Biochemist: The target is the fimbrial-type adhesion domain-containing protein from Winslowiella iniecta.

Target sequence: MKKVFTTLGALAALVMAQQAFAADGTVNFTGSIVNAPCNVIIGDLNQTVQLGQVRTAKFTAVGSKSDPQPFSIKLENCDISGTDPLTKVTIQFDGDPVPGPGTGNSTLFGVGLATSAAKNVGVEIADYRTNTRINNGVPSAVFDLAPGQTTLRFISSYVSTAAAVIPGTGNATAQFSLVYQ

Starting binder: DEEKAKIVVKNIKEDLEELEAMKKDPNAKEENIQSRIKDILAILQLLKGMGDEEKVKELMKEFLEIMAQ

Structural biologist: All the structures and changes in binding here are computed, not measured.

Biochemist: Good or bad for predicted binding: N27->K, N32->Q and E53->K together?

Structural biologist: Very bad, with no reliable pose. In the starting binder, loop residue N27 rests on target I80 and S81, while N32 in helix 2 hydrogen-bonds to target T87 and K88. E53 in helix 3 has no steady contact. Added positive charge or a longer amide may disturb the fit, but the effects are inseparable.

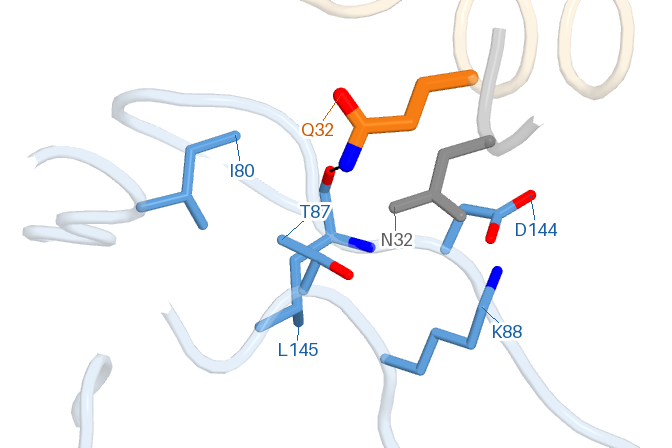
N32->Q near target T87, K88 and D144, with the old side chain gray, the new one orange and target residues blue. In every panel, a dashed line is a polar contact in that particular model; the text goes by what most predictions agree on, which may be fewer bonds.

Biochemist: What's the predicted binding outcome of A28->T?

Structural biologist: An improvement, so this becomes the parent. The loop alanine grazes target I80, and threonine also brushes P147. Binder E18 gains packing against target T151. The larger side chain may seat the loop better, though its contacts are light.

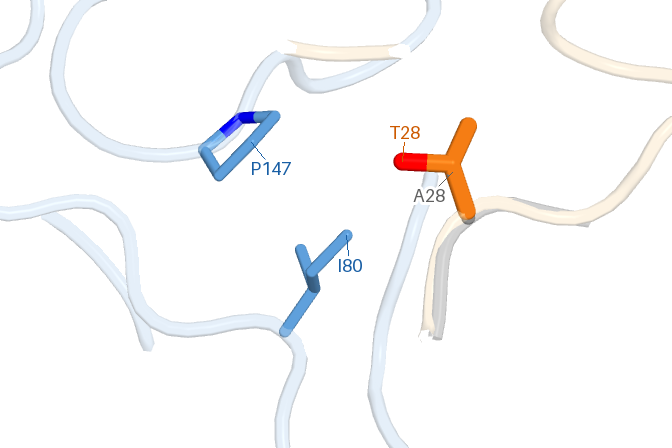
A28->T beside target I80 and P147.

Biochemist: How is the variant with K4->M, N11->F and I12->V expected to bind compared with the parent?

Structural biologist: Much more tightly, and all three helix 1 edits carry forward. K4 only skims target D67, whereas methionine packs against P68 and I155. Phenylalanine gives up N11's hydrogen bonds to target Y128 and R153 but lies against both, plus P70. V12 just reaches Y128. Burying more nonpolar surface probably helps, though no single edit can take the credit.

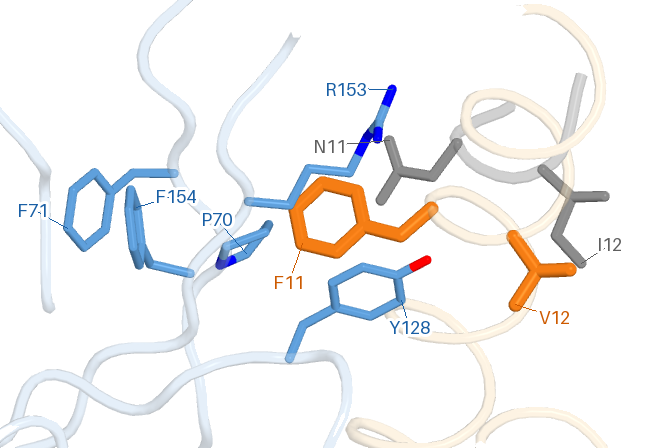
N11->F and I12->V with target P70, Y128 and R153.

Biochemist: Is V8->Y good or bad in the predictions?

Structural biologist: Very bad, so it is dropped. Valine in helix 1 lightly touches target Y128; tyrosine packs against it and hydrogen-bonds to its backbone. However, the pose shifts, binder D15 loses its hydrogen bond to Y128, and binder E18 leaves target A146. The ring may cost more in this setting than it gains.

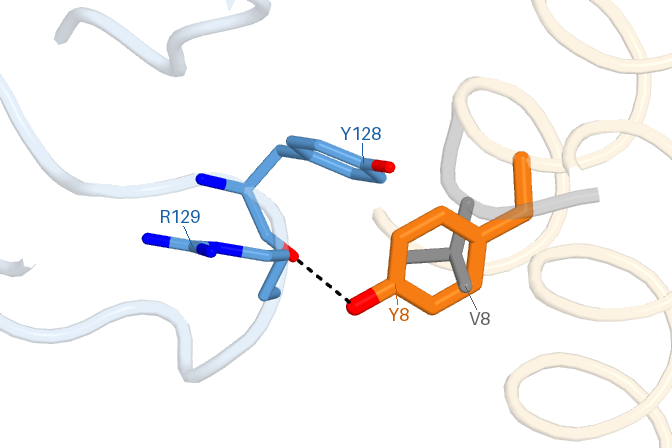
V8->Y beside target Y128 and R129.

Biochemist: What outcome is computed for F11->H, N32->L and I43->V?

Structural biologist: A large reduction, with no trustworthy placement, so the parent stays. Histidine puts a polar ring where F11 meets target P70, Y128 and R153. Leucine cannot make N32's hydrogen bonds to target T87 and D144. Valine shortens the helix 2 side chain lying on target Y128 and R129. Any of these could contribute.

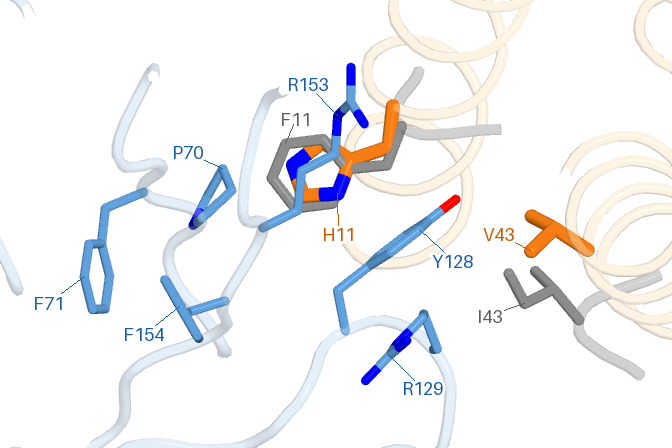
F11->H and I43->V near target P70, Y128, R129 and R153.

Biochemist: Describe the modelled binding of N27->K alone, relative to the parent.

Structural biologist: It is weaker, and is not kept. Lysine retains target S81 but loses I80. Binder N32 also loses its hydrogen bond to target D144, gaining one to the T87 backbone. Compact, neutral asparagine seems to fit this loop better.

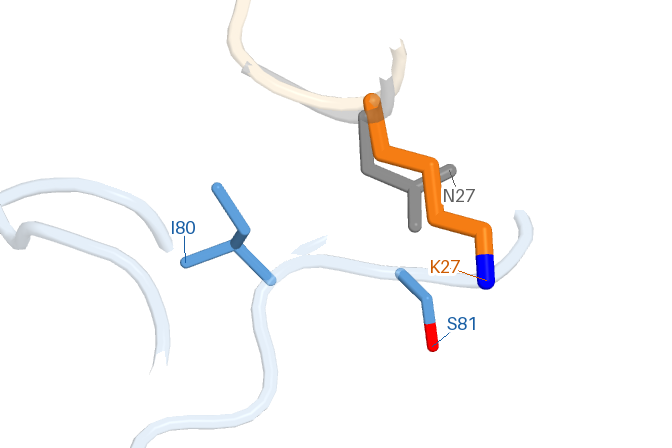
N27->K beside target I80 and S81.

Biochemist: Good or bad for expected binding: E3->A?

Structural biologist: Neither, so E3 remains. Both side chains, near the start of helix 1, rest against target P68, suggesting that this contact doesn't need the carboxylate.

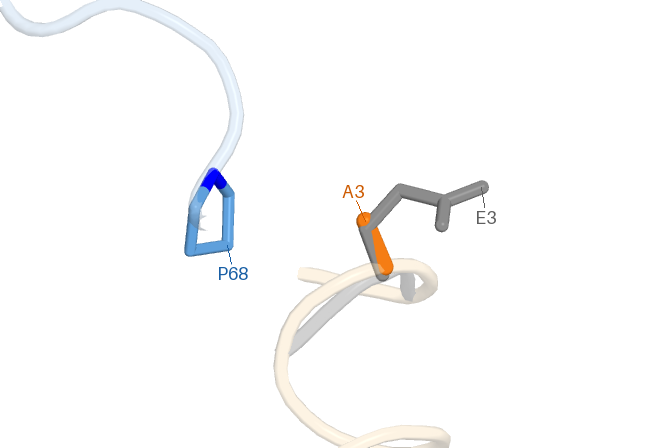
E3->A beside target P68.

Biochemist: What's the predicted outcome of I7->M, M22->A and R36->Q?

Structural biologist: A large reduction, without a dependable pose, and the parent stands. I7 sits against target P68, Q69, P70 and I155, while M22, late in helix 1, covers target A146 and P147. R36 in helix 2 hydrogen-bonds to the target's D144 backbone. Swapping a branched side chain for a flexible one and trimming M22 could loosen both ends of helix 1, but no edit is isolated.

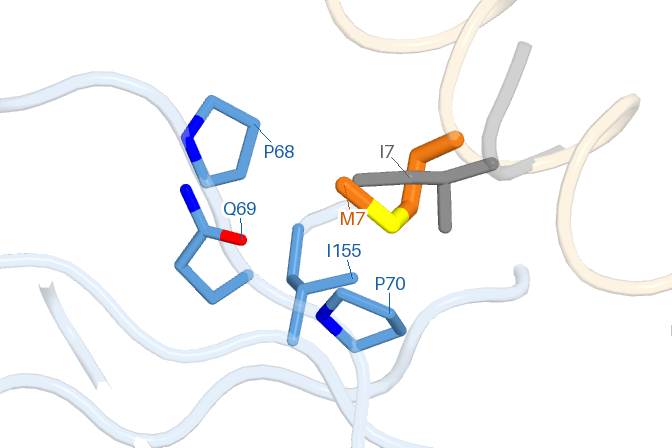
I7->M among target P68, Q69, P70 and I155.

Biochemist: How does the variant with V8->Y, A42->N, I43->P and D52->G compare in modelled binding?

Structural biologist: It binds more tightly and becomes the parent. Y8 again packs on target Y128 and bonds to its backbone, but now also reaches I155. In helix 2, N42 adds a hydrogen bond to the target's R129 backbone, and P43 keeps isoleucine's contacts with Y128 and R129. Position 52 has no steady contact either way. Since tyrosine alone hurts, its value apparently depends on its company. Proline might reshape the helix to accommodate it, but that is conjecture.

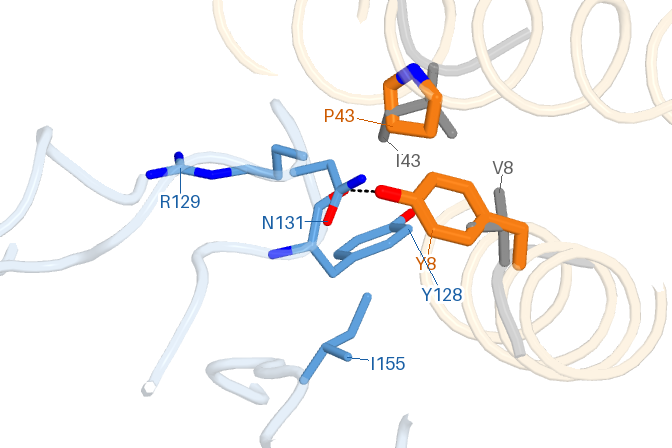
I43->P and V8->Y with target Y128, R129 and I155.

Biochemist: Are E3->A, A5->R, N27->K and N42->S together predicted to be good or bad?

Structural biologist: Very bad, and none is kept. A3 removes a negative charge near target D67 and touches P68. R5 in helix 1 finds no steady partner, and S42 preserves the bond to the target's R129 backbone. K27 again loses target I80, making it a suspect, but the contacts don't explain so large a drop.

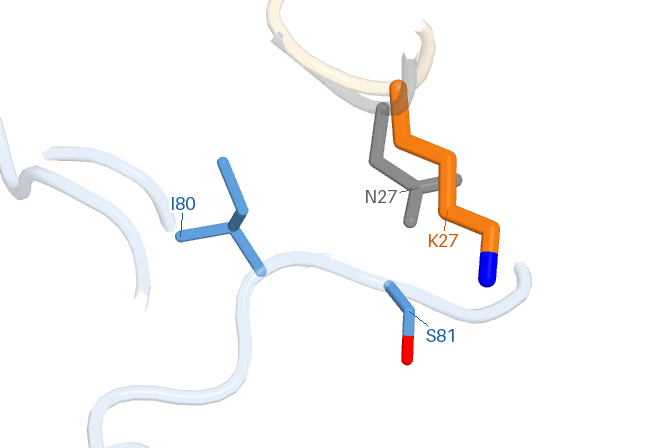
N27->K next to target I80 and S81.

Biochemist: What does E14->L do to computed binding?

Structural biologist: No meaningful shift, so E14 stays. This helix 1 position trades a salt bridge with target R153 for packing against it, and binder D15 packs there too. Binder E31 loses its salt bridge to target K88. Arginine offers nonpolar surface as well as charge, so the trade may be roughly even.

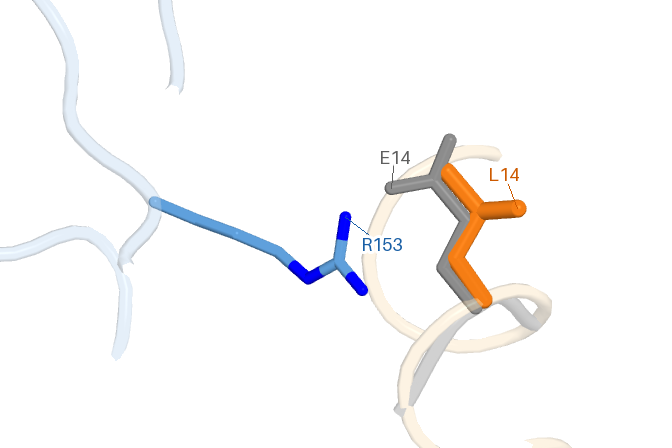
E14->L beside target R153.

Biochemist: Describe the expected binding with E3->Y, M4->I, S35->F and D39->Y.

Structural biologist: Weaker than the parent, which stays. Y3 packs along target D67 to Q69 and hydrogen-bonds to Q69, but I4 loses methionine's reach to target I155. In helix 2, F35 replaces a hydrogen bond to target D144 with packing on K88, V142 and D144. Y39 still touches target R129, without the salt bridge. The new aromatic contacts may not repay those losses.

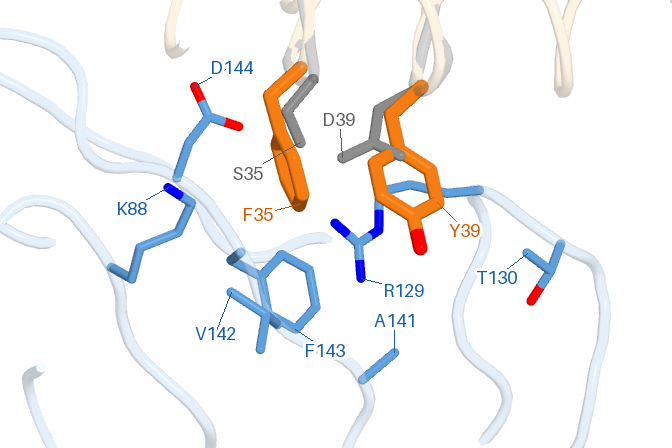
D39->Y and S35->F with target K88, R129, V142 and D144.

Biochemist: Good or bad, as predicted: E3->K, F11->I and D39->Q?

Structural biologist: Very bad, so they are discarded. K3 turns repulsion from target D67 into a salt bridge. I11 keeps target Y128 and R153 but loses P70. Q39 hydrogen-bonds to target R129 and D144, giving up the R129 salt bridge. Losing the ring or the acid could outweigh the new bonds; this variant cannot say which.

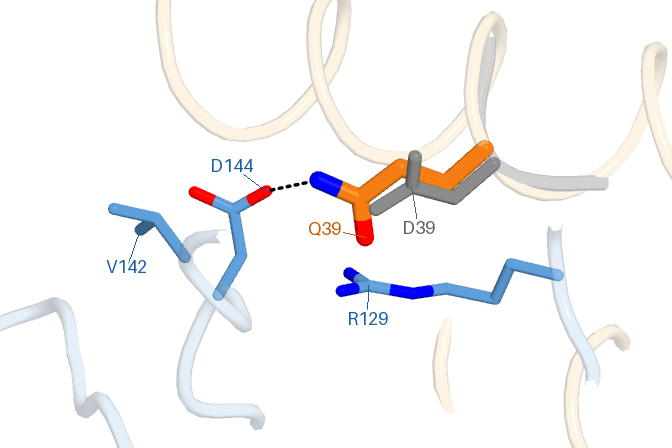
D39->Q with target R129, V142 and D144.

Biochemist: What's the modelled binding outcome of R36->M?

Structural biologist: Essentially no change, and R36 is retained. Methionine only grazes target D144, losing the backbone hydrogen bond, but it also removes a positive charge near target R153. Those effects may cancel.

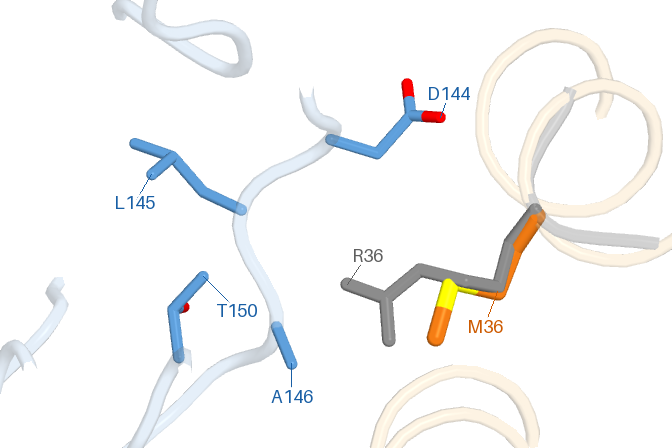
R36->M near target D144, L145 and A146.

Biochemist: How is the variant with M4->Q, I7->R and E14->L predicted to bind?

Structural biologist: More weakly than the parent, so it is set aside. Q4 loses target I155 and hardly meets P68. R7 keeps target P70 and bonds to the P68 backbone, while L14 again packs on target R153. Binder Y8 loses its I155 contact and its bond to the Y128 backbone. E14->L alone is neutral, so the polar replacements on this largely nonpolar patch are the likelier cause.

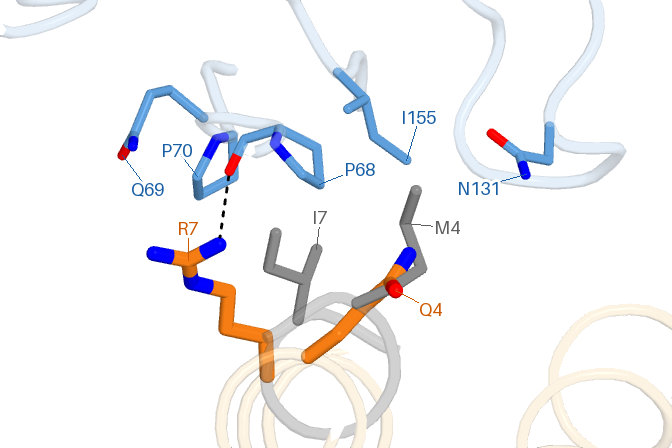
I7->R and M4->Q with target P68, P70 and I155.

Biochemist: Which design is best overall?

Structural biologist: The one carrying K4->M, V8->Y, N11->F, I12->V, A28->T, A42->N, I43->P and D52->G. It is predicted to bind far better than the start, with a confidently modelled interface.

Final binder: DEEMAKIYVKFVKEDLEELEAMKKDPNTKEENIQSRIKDILNPLQLLKGMGGEEKVKELMKEFLEIMAQ

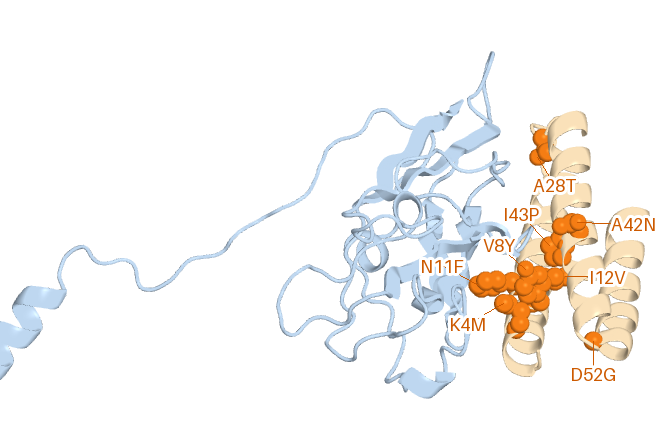
The final complex, with the target pale blue, the binder pale orange and side chains that differ from the start as orange spheres.

Biochemist: What does this target want from a binder?

Structural biologist: The predictions favor nonpolar and aromatic side chains on helix 1: M4, I7 and F11 across target P68, P70, Y128 and I155. Y8 suits that patch only alongside its accompanying edits. Further along, acidic D15 and E18 pair with target R153, and M22 covers target A146 and P147. The loop favors asparagine at 27 and threonine at 28.

On helix 2, the favored design is mostly polar, with N32 and S35 bonding to target D144, and D39 and N42 to target R129, although these are never edited singly. Positions 3, 14 and 36 each tolerate a nonpolar replacement.

The predictions argue against lysine at 27 and, less certainly because the edits come in groups, against polar residues at 4 and 7, smaller ones at 11, and aromatics at 35 and 39.